Student: Which surface of the target does this minibinder cover?

Tutor: The target is DNA primase from Arthrospira, possibly just one domain of it. The binder lays two helices across strands and loops with exposed hydrophobic side chains, bordered by charged ones. All structures and outcomes here are computed predictions, with no laboratory measurement behind them.

Student: Here is the target: MKISPEFAARLARLKSQEKIRVLVFLQVPPSNHQRSPRLSPEQRKAEMVATQKAAESSLNQIKPILSQYNGKLLAPSPSLLGTIPVEITVAGVYVLSQSNAVKSIIEDQDIN

And the starting binder, our current lead: RRRRRRRRRLFERAEKDFRESLRQQYGFDLDDPDDLDSLSDEDIEIIKEIIEDFEEHLDAAMA

Predicted starting complex, target first:
């Protein structure tokens, strides 16, 4: 379940055109390198680059959703964990939650 | 001060996914004390960099 029950309940109380800010965990394939105690510094750097590259690929897959639902990026690129903060409509959050490029979505705002 | 409380609440909501992503992407299992004891100084610096980068995204989501 990509959004928590508590977040889903809050979304249900909002209008579909209402804008909210969320943190998106993008889908990134698990590393083939189980934590290896002897990775060289170059290998570790390569793993970080590969994670960012995969996160950018997932971000590109959701960009049409952002465009269609008045979304915008709140940071220029995904983090080293594959997160991306966005502002988007409530309707857009539901569509993001259905995308295979999204692992989970975390709300910023408290619902009154 | 209100911003710091809001940041902490957002982090708490994201903590499970943060820990899962750290394990899946980098093999760092923060729930396993044996794994924590085996971390090299380089592993610790990598984790710090990941945390700092993640916290920048938390701040952006609150803006």

The first design changes binder glutamine 25 to leucine and isoleucine 50 to valine. Gln25 touches target Val28 and hydrogen-bonds to Pro29's backbone; Ile50 rests on target Leu80 and Leu81. Might we expect poorer binding?

Tutor: No, predicted binding is similar, so the lead stays. Leu25 trades the hydrogen bond for packing against target Thr51 and Leu81, perhaps an even exchange. Val50 still reaches both leucines.

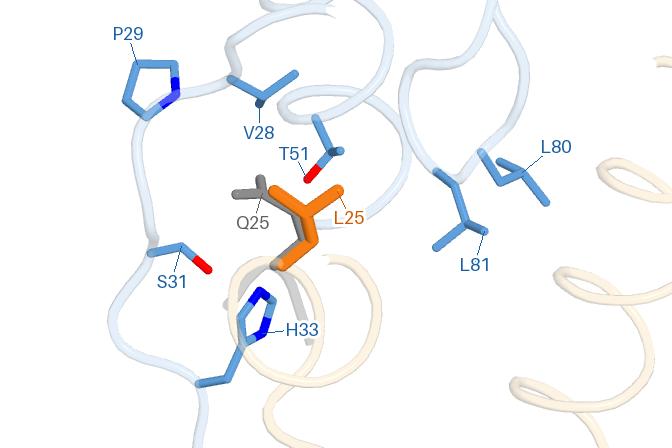
Glutamine 25 to leucine near target Val28, Thr51 and Leu81, with the old side chain gray, the new one orange and target residues blue. The close-ups each come from a single predicted structure, whose polar contacts are dashed; the text follows the consensus of the predictions, so the two can differ.

Student: Next come arginine 9 to tryptophan and aspartate 17 to threonine. Arg9 forms a salt bridge with target Asp110; Asp17 touches target Phe25 and hydrogen-bonds to Ser104. Stronger or weaker than the current lead?

Tutor: Weaker, in the prediction. Trp9 lies on target Ile111, and Thr17 on Phe25 and Ile106. Both polar links disappear, and the added packing apparently cannot compensate.

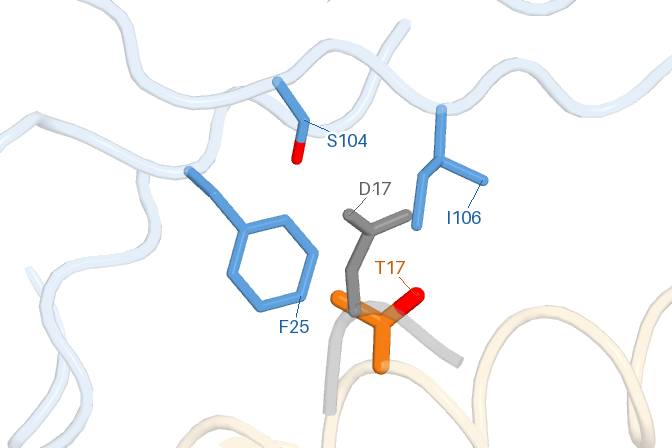
Aspartate 17 to threonine beside target Phe25, Ser104 and Ile106.

Student: Binder Ser38 has no steady contact, while Asp53 touches target Ser79 and Leu80 and hydrogen-bonds to Leu80's backbone. With serine 38 to lysine and aspartate 53 to valine, would binding strengthen?

Tutor: No, it is predicted to weaken greatly. The binder has no reliable placement, so there are no new contacts to interpret. Valine's side chain cannot hydrogen-bond, which may matter, but the lysine could also be responsible.

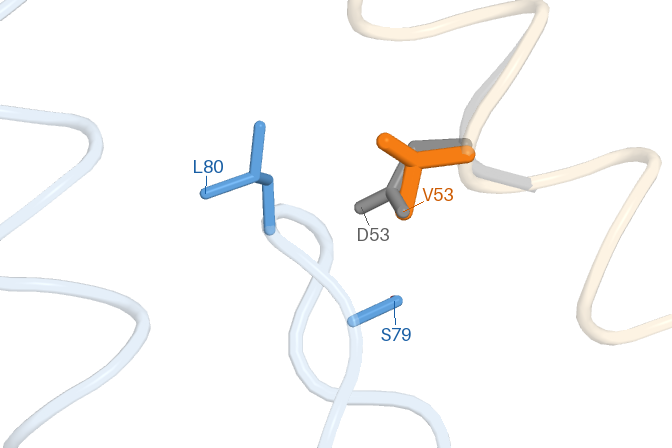
Aspartate 53 to valine, with target Ser79 and Leu80.

Student: Consider serine 21 to alanine, glutamate 42 to aspartate, aspartate 43 to glutamate and alanine 61 to valine. On the target, Ser21 hydrogen-bonds to Lys103, Glu42 touches Pro41, Asp43 pairs with Arg44, and Ala61 grazes the patch around Pro85. Would this beat the current lead?

Tutor: Most likely, by the prediction, and all four carry forward. Ala21 meets target Leu81, Asp42 loses steady contact, and the longer Glu43 bridges target Arg35 and Arg44. Val61 settles against target Arg21, Leu23, Pro85 and Asp108. Extra charge pairing and fuller packing may both help, though no change is isolated.

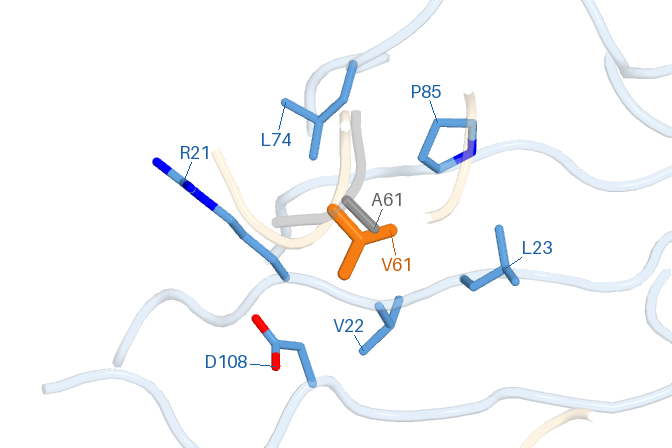
Alanine 61 to valine among target Arg21, Leu23, Pro85 and Asp108.

Student: Take aspartate 17 to glutamate with glutamine 25 to leucine. Asp17 contacts target Phe25 and Ser104, and Gln25 now touches target Val28 and Thr51. Should we expect a loss?

Tutor: No, modelled binding is similar, and neither is kept. Glu17 preserves the Ser104 hydrogen bond, while Leu25 swaps target Thr51 for Leu81. Both seem to do comparable jobs to their predecessors.

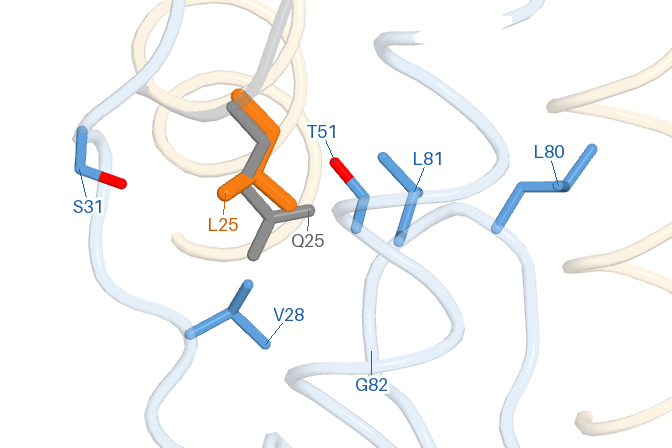
Glutamine 25 to leucine near target Val28, Thr51 and Leu81.

Student: What about tyrosine 26 to alanine and alanine 63 to arginine? Tyr26 packs against target Glu47, Met48, Thr51, Leu80 and Leu81 and hydrogen-bonds to Leu80's backbone. Ala63 brushes target Arg21. Stronger or weaker?

Tutor: Predicted weaker. Ala26 makes only a backbone hydrogen bond to target Arg44, and Arg63 hardly engages. Losing the ring and its hydroxyl is the likelier cause.

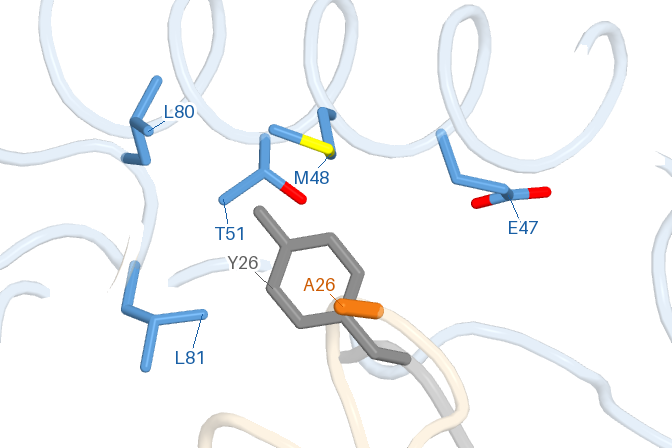
Tyrosine 26 to alanine amid target Glu47, Met48, Thr51, Leu80 and Leu81.

Student: Binder Leu10 touches target Asp108, and Asp53 holds the Ser79–Leu80 loop. Would leucine 10 to glutamine with aspartate 53 to serine strengthen binding?

Tutor: No, computed binding stays about the same, so the lead stands. Gln10 hydrogen-bonds to target Glu107's backbone, and Ser53 keeps the bond to Leu80's backbone. That suggests position 53 can manage without a charge.

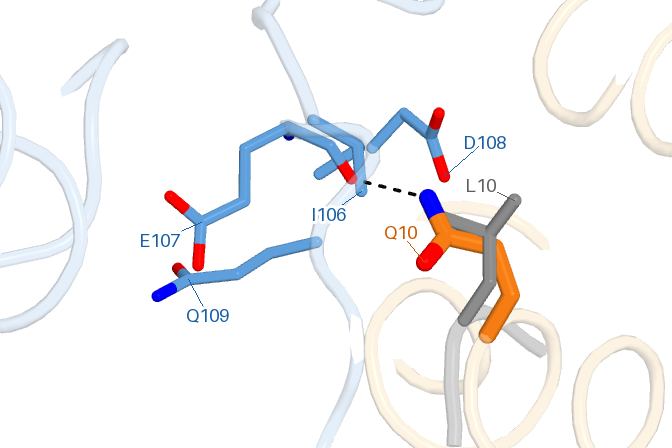
Leucine 10 to glutamine beside target Glu107 and Asp108.

Student: Now alanine 14 to methionine, tyrosine 26 to asparagine, glycine 27 to glutamine and glutamate 49 to glycine. On the target, Ala14 touches Phe25 and Ile106, Tyr26 sits between Met48 and Leu80, Gly27 skims Arg35, and Glu49 touches Leu80. Would that beat the current lead?

Tutor: Probably not; it is predicted to fall far short. Met14 shifts from target Phe25 to Leu23, Asn26 loses the tyrosine's packing, and Gly49 scarcely reaches Leu80. Gln27 gains a hydrogen bond to target Ser31, apparently too little in return. Glycine may also destabilize the helix.

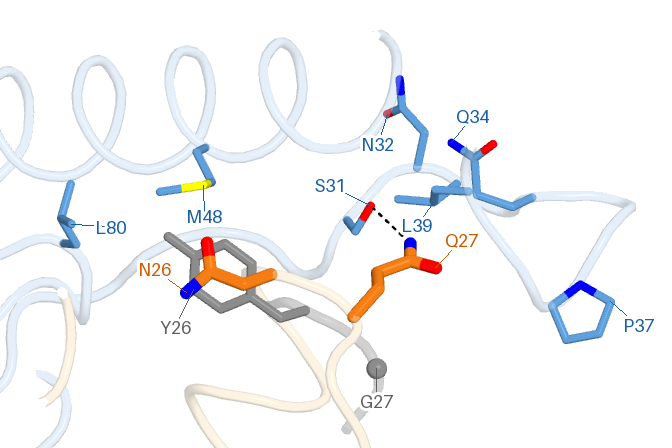
Tyrosine 26 to asparagine and glycine 27 to glutamine near target Ser31, Leu39, Met48 and Leu80.

Student: Might aspartate 17 to valine with alanine 60 to leucine bind more poorly? Asp17 bonds to target Ser104, and Ala60 touches target Leu74 and Pro85.

Tutor: Yes, poorer binding is expected. Val17 retains only target Phe25. Leu60 adds target Ala75, but binder His57 loses its hydrogen bond to target Ser77's backbone. Either missing bond could contribute.

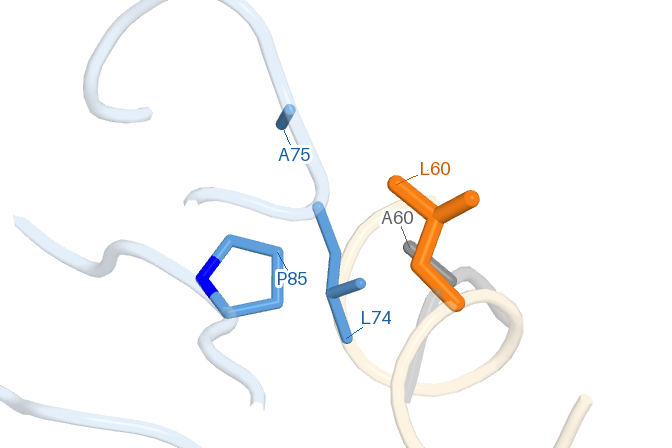
Alanine 60 to leucine beside target Leu74, Ala75 and Pro85.

Student: Next, arginine 13 to methionine and tyrosine 26 to leucine. Arg13 contacts target Glu107's backbone, Gln109 and Asp110; Tyr26 spans target Glu47 to the Leu80 loop. Stronger or weaker?

Tutor: Modelled as weaker. Met13 makes only glancing contacts, and Leu26 reaches just target Glu47 and Met48. Hydrophobic bulk seems a poor substitute for tyrosine's reach and hydroxyl, though losing the arginine may count too.

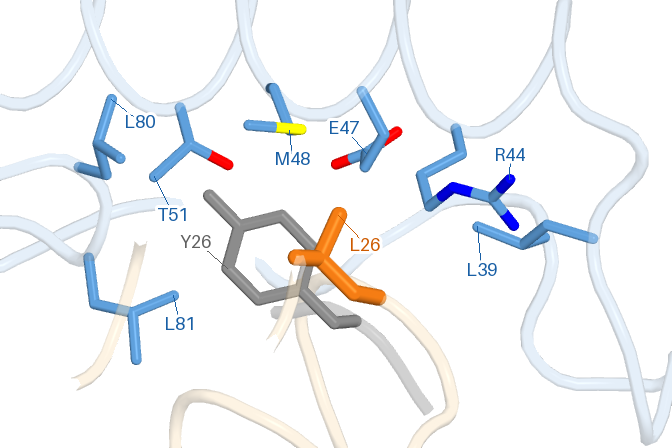
Tyrosine 26 to leucine near target Glu47, Met48 and Leu80.

Student: Binder Phe54 lies on target Leu23, Phe25, Leu81 and Thr83, and Asp17 bonds to target Ser104. Would aspartate 17 to alanine with phenylalanine 54 to tryptophan improve binding?

Tutor: No, the prediction is far weaker. Ala17 drops the hydrogen bond, Trp54 loses Leu81, and binder Arg6 and Arg13 lose polar links to the target. The larger ring may disturb how the binder sits.

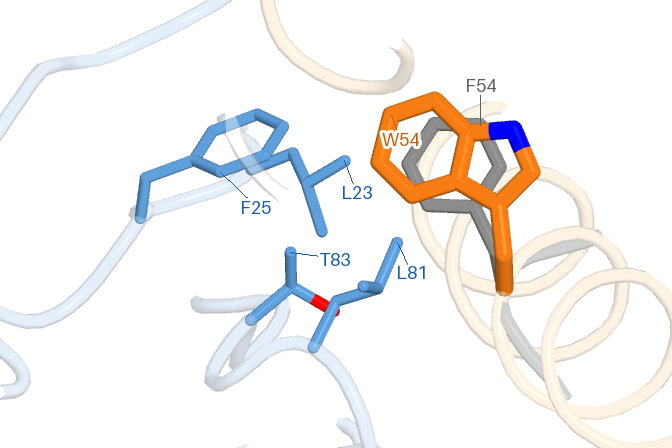
Phenylalanine 54 to tryptophan against target Leu23, Phe25, Leu81 and Thr83.

Student: Suppose we pair glutamine 25 to leucine with methionine 62 to valine. Gln25 touches target Val28 and Thr51, while Met62 grazes target Arg21 and Asp108. Would it beat the current lead?

Tutor: Most likely; predicted binding improves, and both are kept. Leu25 holds its predecessor's contacts and adds target Leu81, while Val62 remains peripheral. Leucine suits that hydrophobic patch, but earlier designs containing it only tied, so the contacts don't fully explain the gain.

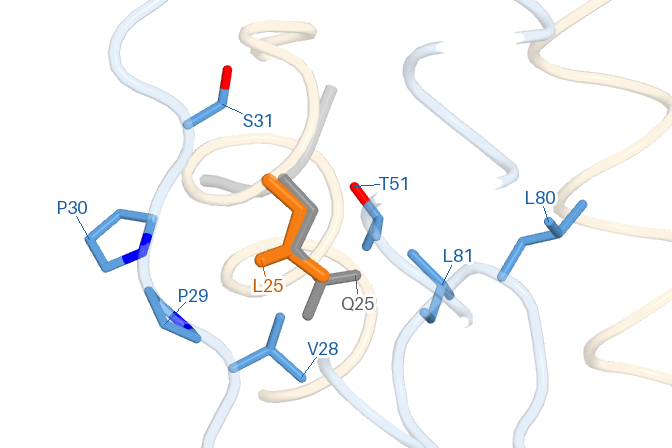
Glutamine 25 to leucine among target Val28, Thr51 and Leu81.

Student: Then arginine 6 to lysine and alanine 63 to valine. Arg6 pairs with target Asp108 and bonds to Asp110's backbone; Ala63's backbone bonds to target Arg21. Might binding suffer?

Tutor: Yes, it is expected to. Lys6 only brushes Asp110, and Val63 loses the Arg21 bond. Arginine's broad head can bond in several directions, which lysine may fail to reproduce despite its charge.

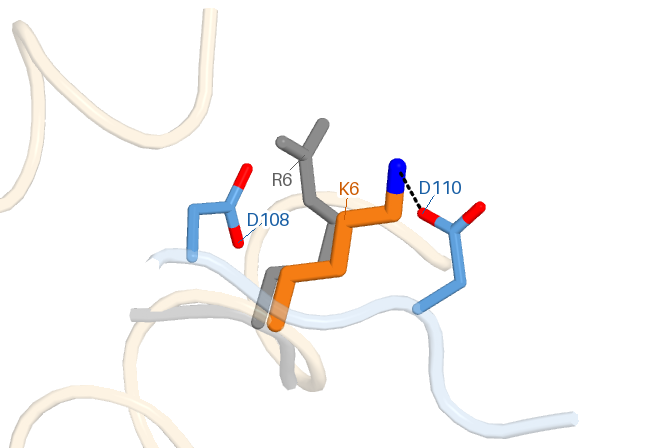
Arginine 6 to lysine near target Asp108 and Asp110.

Student: How about arginine 13 to lysine and leucine 25 to isoleucine? Arg13 contacts target Glu107 and Gln109, and Leu25 covers target Val28, Thr51 and Leu81. Stronger or weaker?

Tutor: Neither; they are predicted to be on par, and the lead stays. Ile25 covers the same residues. Lys13 forms a salt bridge with Glu107 but approaches target Arg10, so attraction and repulsion may cancel.

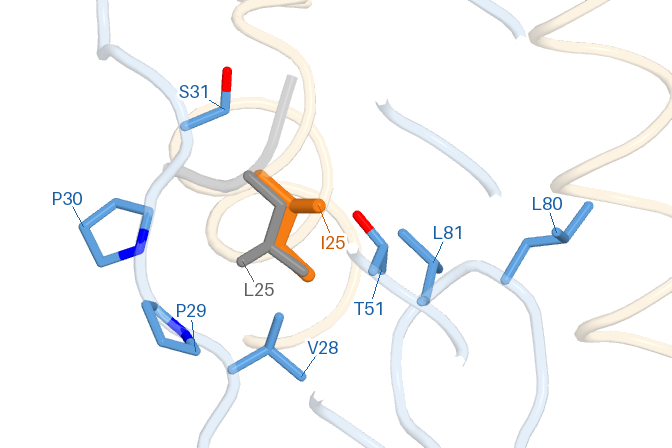
Leucine 25 to isoleucine beside target Val28, Thr51 and Leu81.

Student: Binder Phe54 covers target Leu23, Phe25, Leu81 and Thr83. Val61 touches target Arg21, Leu23, Pro85 and Asp108, with a backbone bond to Arg21. Would phenylalanine 54 to tyrosine with valine 61 to threonine strengthen binding?

Tutor: Yes, in the model, and both join the current lead. Tyr54 keeps the ring's contacts, while Thr61 keeps the backbone bond and packs against target Arg21 and Val22. Binder Tyr26 and Phe28 gain contacts with target Arg44, but so they did in the previous tie. The reason for the improvement is unclear.

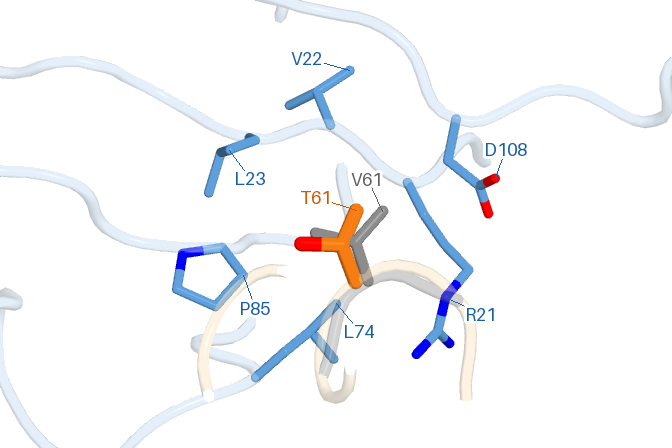
Valine 61 to threonine near target Arg21, Val22, Leu23 and Pro85.

Student: Take arginine 9 to lysine and alanine 14 to tyrosine. Arg9 now rests on target Ile111, and Ala14 on target Phe25 and Ile106. Would this outdo the current lead?

Tutor: Probably not; its predicted binding is much weaker. Neither new residue holds a steady contact, and binder Leu10, Arg13 and Gln24 lose contacts too. A large ring in alanine's snug place may push the helix away.

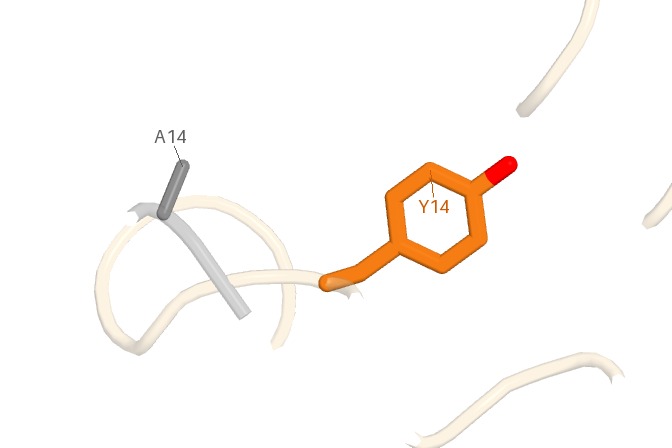
Alanine 14 to tyrosine, with the old binder overlaid on the new pose and no target residue close enough to draw.

Student: Binder Asp35 forms a salt bridge with target Arg35, and Asp53 grips target Ser79 and Leu80. Might aspartate 35 to valine with aspartate 53 to glutamate bind more poorly?

Tutor: Yes, much poorer binding is expected. Val35 gives up the salt bridge, and Glu53 keeps the backbone bond but stops packing against Leu80. Binder Leu10, Arg13 and Ala14 also lose contacts, suggesting a wider shift.

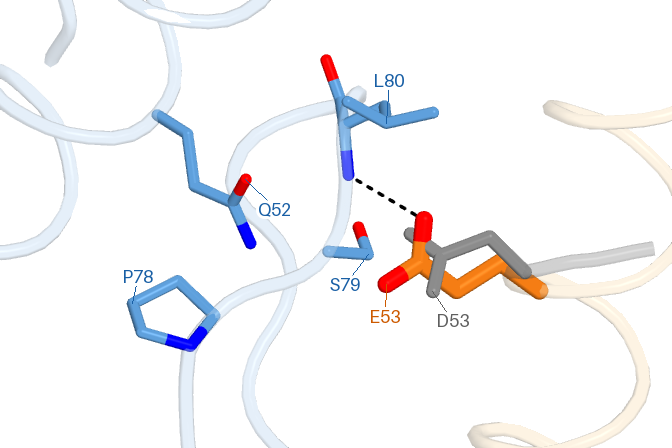
Aspartate 53 to glutamate beside target Ser79 and Leu80.

Student: And aspartate 35 to valine with tyrosine 54 to histidine? Asp35 pairs with target Arg35, and Tyr54 covers target Leu23, Phe25, Leu81 and Thr83. Stronger or weaker?

Tutor: Far weaker, as predicted. The smaller, more polar His54 loses Leu23 and Thr83. The salt bridge and the same distant contacts vanish again, making Val35 a shared suspect, although it never appears alone.

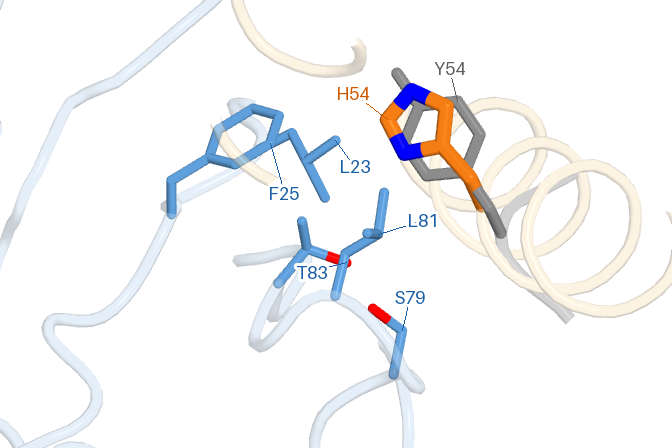
Tyrosine 54 to histidine near target Leu23, Phe25, Leu81 and Thr83.

Student: Which design comes out best overall?

Tutor: The one that introduces Tyr54 and Thr61, while inheriting Ala21, Leu25, Asp42, Glu43 and Val62. It is predicted to bind far better than the start, with a confidently modelled interface.

Its sequence is: RRRRRRRRRLFERAEKDFREALRQLYGFDLDDPDDLDSLSDDEIEIIKEIIEDYEEHLDATVA

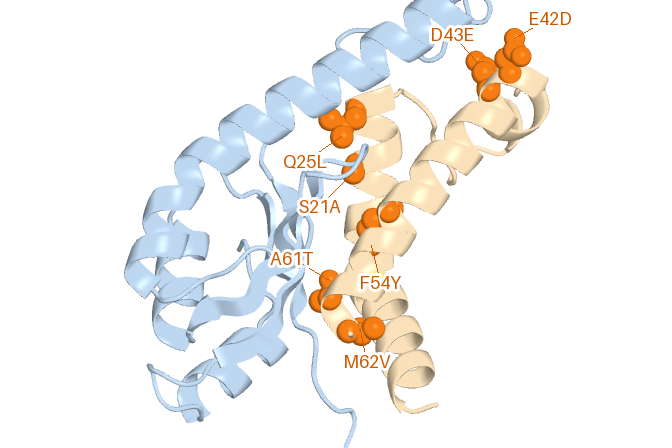
The final complex, with the target pale blue, the binder pale orange and side chains that differ from the start as orange spheres.

Student: So what does this target want from a binder?

Tutor: The predictions favor hydrophobic cover for target Leu23, Phe25, Leu80 and Leu81: tyrosine or phenylalanine at binder position 54, tyrosine at 26, leucine or isoleucine at 25, and a small residue at 14. Binder His57, never varied, packs and hydrogen-bonds around target Ser77 and Thr83.

Around that core, they favor aspartate or glutamate at 17 for target Ser104, and aspartate or serine at 53 for Leu80's backbone. Binder Asp35 and Glu43 complement target Arg35 and Arg44, while binder Arg6 meets the acidic Asp108 and Asp110.

Since the changes come in groups, these preferences are inferences. The predictions argue against enlarging 14, putting tryptophan or histidine at 54, shrinking Tyr26, or trading those polar partners for hydrophobic side chains.